Client: My target is an ATP-binding protein from Acinetobacter, or possibly one domain of it. The site combines helices with a neighbouring loop.

The target sequence is: MIKKTLATVMMISALGFSSMTFAATLQQNMQALGKNYKAFNQTNNAAEANKALDNMRAAATDAKKVKLKGRGDASAPTSTQLYDQLIAQIDKTQALVKGGHLDHAKMEGKKIAEIRDQGHKIYQ

My starting nanobody is: QVQLVESGGGLVQPGGSLRLSCAASGFTFSDSFMTWVRQAPGKGPEWIAVIYSSLPSHRTDSTKGRFTISRDNAKNTLYLQMTSLKPEDTALYYCAKLVFKAGKFYIDYRGPGTQVTVSS

Structure prediction before any mutation:
């Protein structure tokens, strides 16, 4: 009786979990961006570099959906504008990787962290 | 081979506390998104919380303020500290490693779970 009940629950649980997904929060997207930025800088493989940049782009694109409140300074970029700058910088960096210029891409990619740090100062 | 093994479940009275542990091996634990998921009898699975590095976030309101996710990277161990337990917390609790893709988390690997039963 107990064995039969436990087996039934385990089978239902296994099936339910295989399709589970969940959207990342802004914080989690920024964590994923940081993780992939580290992976991008550590690899000497162009395919791995491209994958890391793809993941960074996806994280930035999803994070952009959450509009952050400004501080009333009309001269400061909006959160949407900052994420657009971040995505554009990721795309620029990726073009260098795809062009066979991984070392230059790593130097250009440093601007990704600068844009992230600017965003933290404005919207932290 | 990736392994996740949960422990620390059991029978506890309402208002009680439990600490769940998850021993991890076969992957770079310190650089992985980890989660606890629970499934109560007759219900779908529920995301409890996610942690990367030392920075947790909750995914459900029902356990917010009562459950705390944490990790010890030196021991390759994930924890769930549960306090003020209620009968509705009765469930099978799973530790899982996540993969991030296209703005979403997916379960990469999970353990067999540990049973928590809250009853007087």
């Amino acid at each position: 009786m107990i064995k039969k009940t436990l087996a039934t629950v385990m089978m239902i649980s296994a099936l339910g979990f295989s399709s589970m997904t969940f959207a990342a929060t802004l914080q989690q997207n920024m964590q994923a961006l940081g993780k992939n930025y580290k992976a991008f800088n550590q690899t000497n493989n162009a395919a791995e570099a491209n994958k890391a940049l793809d993941n960074m782009r996806a994280a930035a694109t999803d994070a952009k959906k959450v509009k952050l409140k400004g501080r009333g300074d009309a001269s400061a970029p909006t959160s949407t504008q900052l994420y657009d700058q971040l995505i554009a910088q990721i795309d620029k960096t990726q073009a260098l990787v795809k062009g066979g210029h991984l070392d230059h891409a790593k130097m250009e990619g440093k601007k990704i962290a600068e844009i992230r740090d600017q965003g933290h100062k404005i919207y932290q | 081979q990736v392994q996740l093994v949960e422990s620390g479940g059991g029978l506890v009275q309402p208002g009680g506390s439990l600490r769940l542990s998850c021993a991890a091996s076969g992957f770079t634990f310190s650089d992985s998104f980890m989660t606890w998921v629970r499934q109560a009898p007759g219900k779908g699975p529920e995301w409890i919380a996610v942690i990367y590095s030392s920075l947790p976030s909750h995914r459900t309101d029902s356990t917010k303020g009562r459950f705390t996710i944490s990790r010890d990277n030196a021991k390759n161990t994930l924890y769930l500290q549960m306090t003020s337990l209620k009968p509705e917390d009765t469930a099978l609790y799973y530790c899982a490693k996540l993969v991030f893709k296209a703005g979403k988390f997916y379960i990469d690997y999970r353990g067999p779970g540990t049973q928590v039963t809250v009853s007087s």

How do they meet?

Consultant: The structures and all effects on binding here are computed predictions, not measurements. Numbering is sequential along each chain and follows no antibody scheme. The target's loop residues Phe17, Met20 and Phe22 lie against the binder's framework and parts of its binding loops CDR2 and CDR3. The target's helical Gln28, Gln31, Ala32 and Lys35 face the CDRs. Each mutant is built on and compared with the best design so far, the reference.

Client: After swapping Ser57 to Asp, how well does this binder bind?

Consultant: Better than before, by prediction, so this becomes the reference. Ser57 in CDR2 hydrogen-bonds to the target's Gln28. Aspartate keeps that bond and also rests against Gln28, perhaps because its longer, hydrogen-bond-accepting side chain suits the glutamine amide.

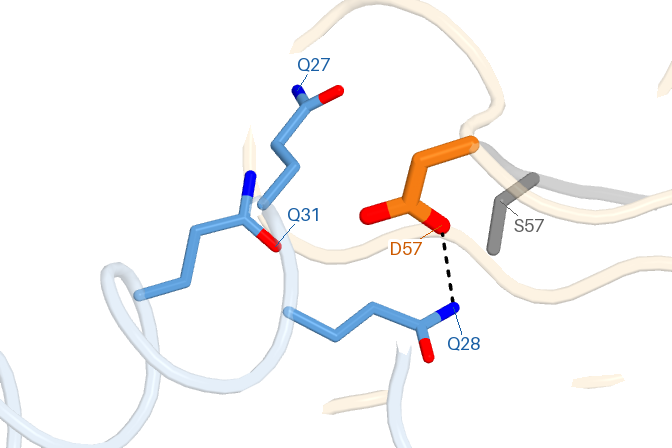
Ser57 to Asp near target Gln27, Gln28 and Gln31, with the old side chain gray, the new one orange and target residues blue. Here and below, any dashes link polar atoms that lie close in one sampled model; the text goes by what most predictions agree on, which may be fewer bonds.

Client: Rate Phe33 to Ser with Phe105 to Ser: helps, hurts, or neutral?

Consultant: It hurts predicted binding badly. Phe33 in CDR1 lies against the target's Gln31 and Ala32. Phe105 in CDR3 covers target Phe22, Ala24 and Gln28, and its backbone hydrogen-bonds to that of Phe22. The mutant cannot be placed reliably. Small polar serines presumably cannot replace the buried rings, though neither swap can be singled out.

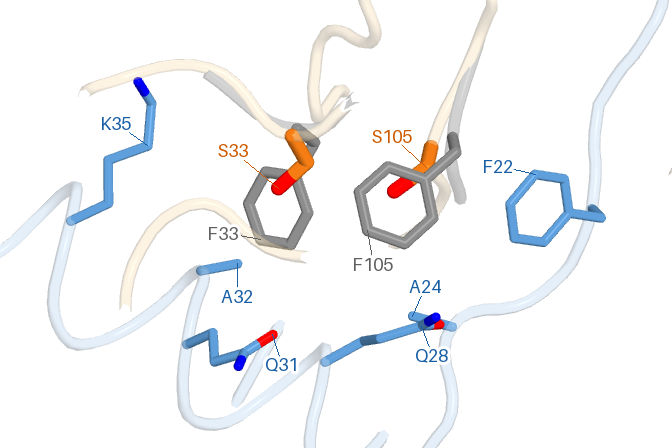
Phe33 to Ser and Phe105 to Ser, laid onto the reference pose, near target Phe22, Gln28 and Gln31.

Client: Suppose Asp57 to Thr and Lys101 to His were introduced. What would happen to binding?

Consultant: It would be expected to weaken. Threonine keeps the hydrogen bond and packing with target Gln28 and adds contact with Gln27, while either residue at CDR3 position 101 only grazes target Asn55. These contacts don't explain the decline.

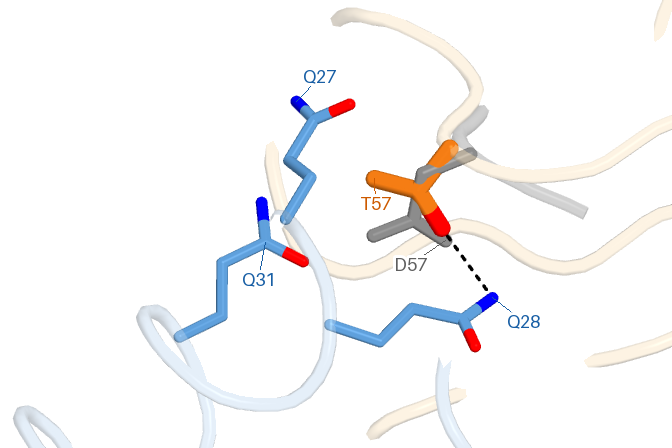
Asp57 to Thr beside target Gln27, Gln28 and Gln31.

Client: Does Gly103 to Asp with Lys104 to Gln weaken the interaction?

Consultant: Yes, the predicted interaction weakens sharply, with no dependable binding arrangement. In the reference CDR3, Gly103 bonds backbone to backbone with target Ala24, and Lys104 brushes target Thr21 and Phe22. Losing glycine's flexibility might distort the loop, but the shift toward negative charge could also matter.

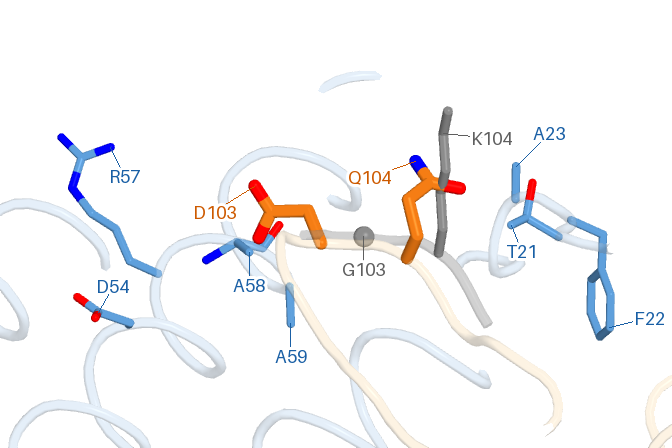
Gly103 to Asp and Lys104 to Gln, laid onto the reference pose, near target Thr21, Phe22, Ala23 and Ala58.

Client: After Asp31 to Ser, how well does it bind?

Consultant: Less well, the prediction says. This CDR1 position keeps its backbone hydrogen bond to target Lys35 but loses the salt bridge. New packing by binder Phe100 on target Ala24 and Asn29, and binder Lys104 on target Phe22, doesn't compensate. As this is a lone swap, it suggests the charge pairing matters.

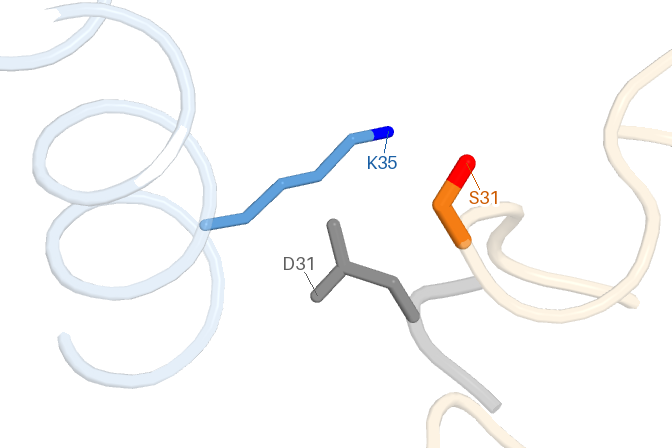
Asp31 to Ser beside target Lys35.

Client: How would you rate Asp57 to Tyr with His58 to Leu?

Consultant: Very harmful to predicted binding. Asp57 bonds to target Gln28, whereas its neighbour His58 has no lasting target contact. The mutant's placement is uncertain. Tyrosine may be too bulky here, or leucine may disturb CDR2.

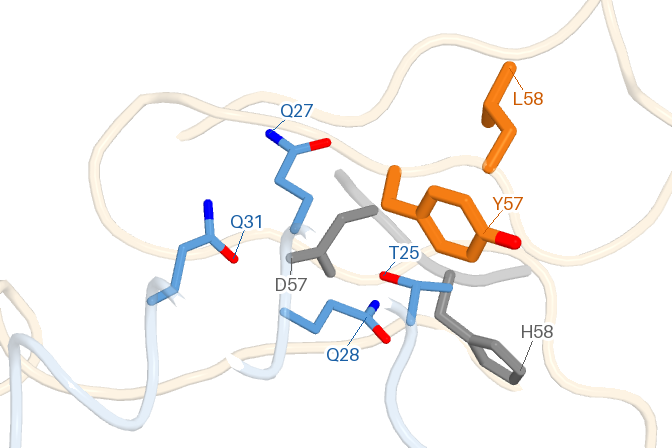
Asp57 to Tyr and His58 to Leu near target Thr25, Gln27, Gln28 and Gln31.

Client: Suppose the swaps were Val50 to Tyr and Asp57 to His. What then?

Consultant: Binding is predicted to fall steeply, and no convincing complex emerges. Val50 in CDR2 sits against target Phe22, which other binder side chains already surround, so tyrosine could crowd it. Histidine also replaces the aspartate that engages target Gln28, and either change could be responsible.

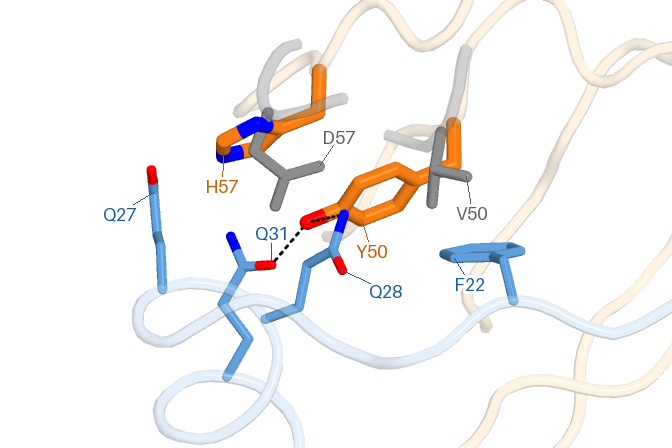
Val50 to Tyr and Asp57 to His near target Phe22 and Gln28.

Client: Does Ala102 to Gly with Tyr106 to Ser weaken the interaction?

Consultant: No, the modelled interaction tightens, and both CDR3 swaps enter the reference. Position 102 skims target Ala58 before and after. Tyr106 leans on target Thr21, whereas serine only brushes Met20 and Thr21, and binder Ile107 loses its packing against target Met20. Reduced contact doesn't explain a gain; possibly the smaller residues let the loop settle more easily.

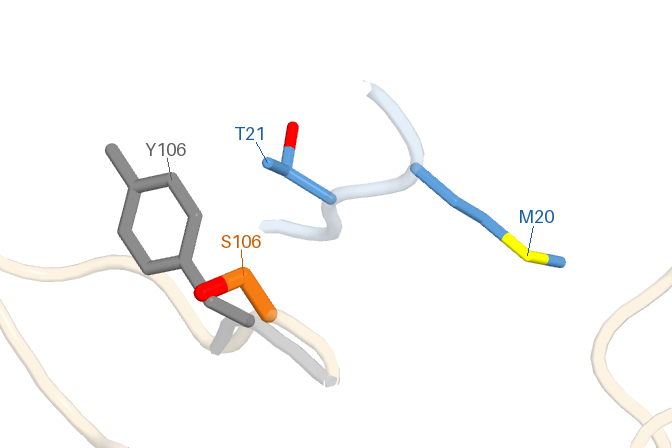
Tyr106 to Ser beside target Met20 and Thr21.

Client: After Leu98 to Phe, how well does the nanobody bind?

Consultant: Far less well in the prediction, which gives no trustworthy placement. Leu98 in CDR3 nestles against target Phe22. Phenylalanine is hydrophobic too, so this lone swap points to shape: the larger, rigid ring probably doesn't fit.

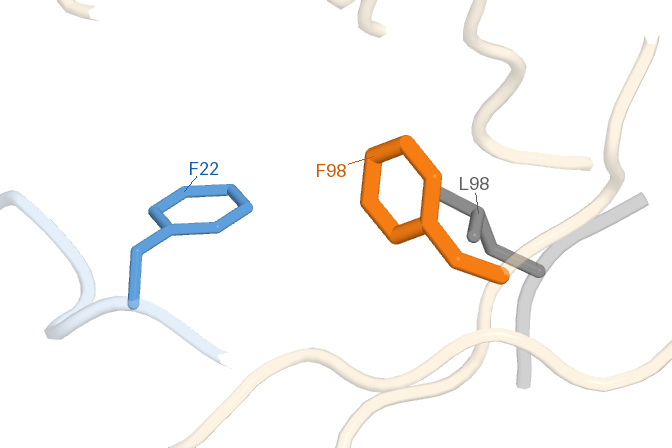
Leu98 to Phe beside target Phe22.

Client: Rate Phe100 to Ile with Gly103 to Val: helps, hurts, or neutral?

Consultant: It hurts computed binding greatly. Phe100 in CDR3 reaches target Ala32 and Ala59, while isoleucine merely grazes Ala24, Gln28 and Ala32. Gly103 makes only light contacts in the current reference; valine forms a backbone hydrogen bond with target Ala24 and presses against Asp62. Binder Phe33 also trades target Lys35 for Gln28. Losing the ring's reach or putting a nonpolar group beside a charge could each be costly.

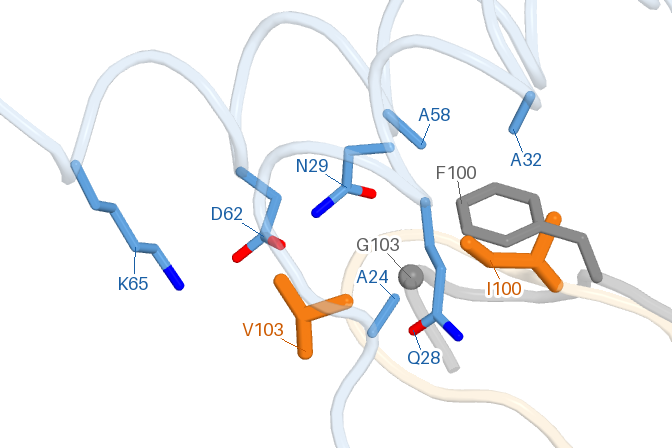
Phe100 to Ile and Gly103 to Val near target Ala24, Gln28, Ala32 and Asp62.

Client: Suppose Ser53 to Gln and Pro56 to Val were introduced. What would happen?

Consultant: Binding would be expected to improve, so this mutant is the new reference. Neither CDR2 position holds a steady target contact before or after, but binder Leu55 now rests on target Gln27. The effect looks indirect, perhaps a reshaping of the loop, and neither swap can take sole credit.

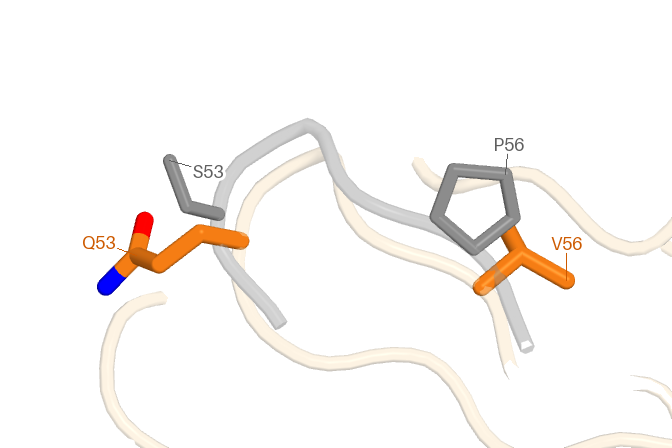
Ser53 to Gln and Pro56 to Val, with no target residue close enough to draw.

Client: Does Phe33 to Met with Lys104 to Arg weaken the interaction?

Consultant: Yes, a large loss is predicted. Phe33 spans target Gln31, Ala32 and Lys35, but methionine hardly reaches Gln31. Binder Asp31 loses its salt bridge to target Lys35, and binder Asp57 its packing on target Gln28. Arginine turns lysine's glancing contacts into a hydrogen bond to target Thr21 and packing on Phe22 and Ala23, apparently too little to offset the losses along the helix.

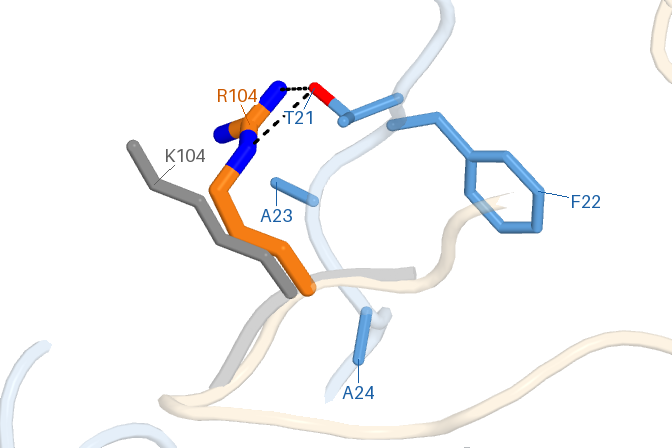
Lys104 to Arg beside target Thr21, Phe22, Ala23 and Ala24.

Client: After Asp31 to Gly and Tyr52 to Phe, how well does it bind?

Consultant: Much less well, as modelled. Glycine keeps the backbone bond to target Lys35 without the salt bridge, and binder Phe33 loses contact with that lysine. At CDR2 position 52, either ring lies against target Gln31 and Lys35. The lost charge is a likely cause, though glycine's flexibility or the missing hydroxyl may contribute.

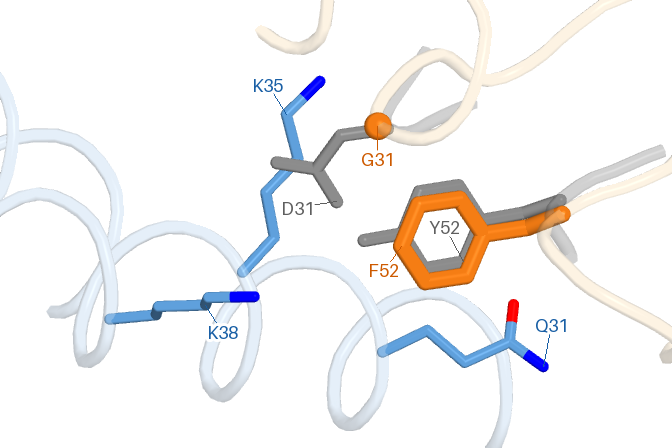
Asp31 to Gly and Tyr52 to Phe near target Gln31, Lys35 and Lys38.

Client: What is your rating of Asp31 to Ala with Leu55 to Asn?

Consultant: It hurts predicted binding severely. Alanine likewise retains only the backbone bond to target Lys35, while asparagine replaces leucine's packing on target Gln27 with a hydrogen bond. This again fits a need for negative charge at binder position 31, although the cost of the two swaps can't be separated.

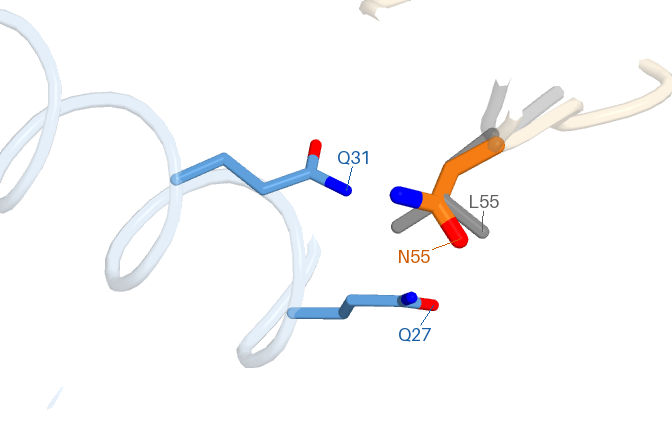
Leu55 to Asn beside target Gln27 and Gln31.

Client: Suppose the mutant carried Phe33 to Leu and Leu55 to His. What would binding do?

Consultant: It is predicted to drop a long way, with no reliable fit to inspect. Leucine may not cover target Gln31, Ala32 and Lys35 as the flat ring does, and the more polar histidine may not reproduce Leu55's packing against target Gln27.

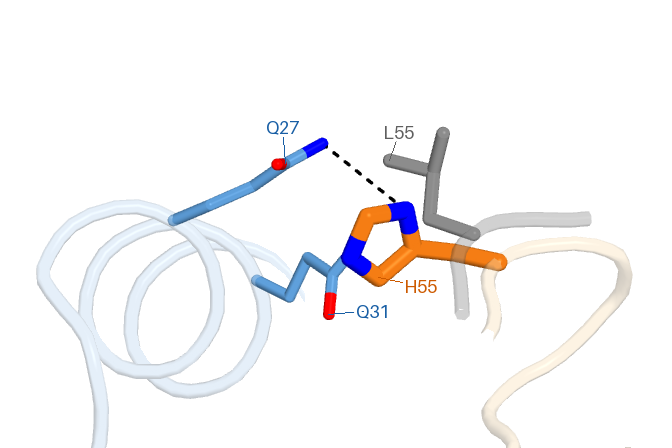
Leu55 to His beside target Gln27 and Gln31.

Client: Does Asp57 to Tyr with Ser106 to Thr weaken the interaction?

Consultant: Yes, the computed interaction is far weaker and its geometry uncertain. Ser106 only skims target Met20 and Thr21, and threonine is a modest change. Suspicion falls more on tyrosine replacing the aspartate at target Gln28, as in the earlier Tyr57 mutant, but neither mutant isolates it.

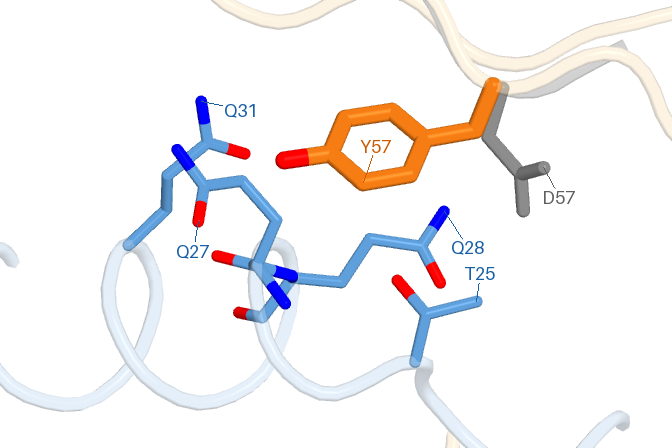
Asp57 to Tyr near target Thr25, Gln27, Gln28 and Gln31.

Client: Which design comes out best overall?

Consultant: The one carrying Ser53 to Gln, Pro56 to Val, Ser57 to Asp, Ala102 to Gly and Tyr106 to Ser. It is predicted to bind far better than the start, with moderate confidence in its interface.

Its sequence is: QVQLVESGGGLVQPGGSLRLSCAASGFTFSDSFMTWVRQAPGKGPEWIAVIYQSLVDHRTDSTKGRFTISRDNAKNTLYLQMTSLKPEDTALYYCAKLVFKGGKFSIDYRGPGTQVTVSS

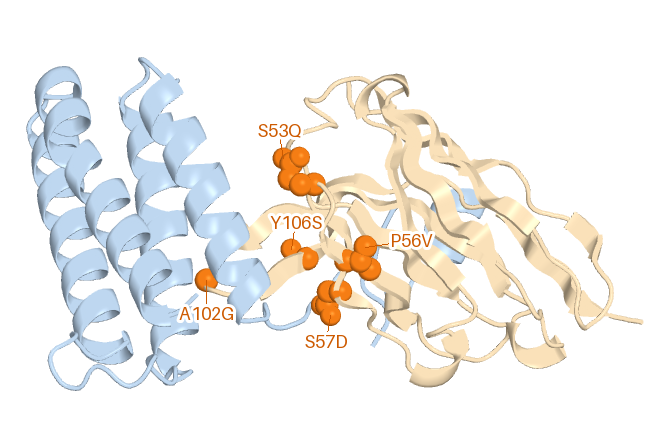
The whole final complex, with the target pale blue, the binder pale orange and side chains that differ from the start as orange spheres.

Client: What does this target want from a binder?

Consultant: Along the helices, the predictions favor aspartate at binder position 31 to pair with target Lys35, and aspartate at 57 to engage target Gln28. Single swaps support both. Paired swaps suggest keeping the binder's Phe33 and Phe100 rings around target Ala32, and its nonpolar Leu55 against target Gln27.

At the loop, they favor a close hydrophobic fit around target Phe22 from binder Val50, Leu98 and Phe105, with backbone hydrogen bonds from Gly103 and Phe105. The binder's framework, including Val37, Pro45, Trp47 and Tyr94, covers target Phe17 and Met20, though no swap tests it. Small residues suit binder positions 102 and 106, at least together, as does the pairing of Gln53 and Val56.

The predictions argue against removing the binder's charge at 31, giving up its interface phenylalanines, or forcing rings into positions 50, 57 and 98, with the evidence against added bulk clearest at 98.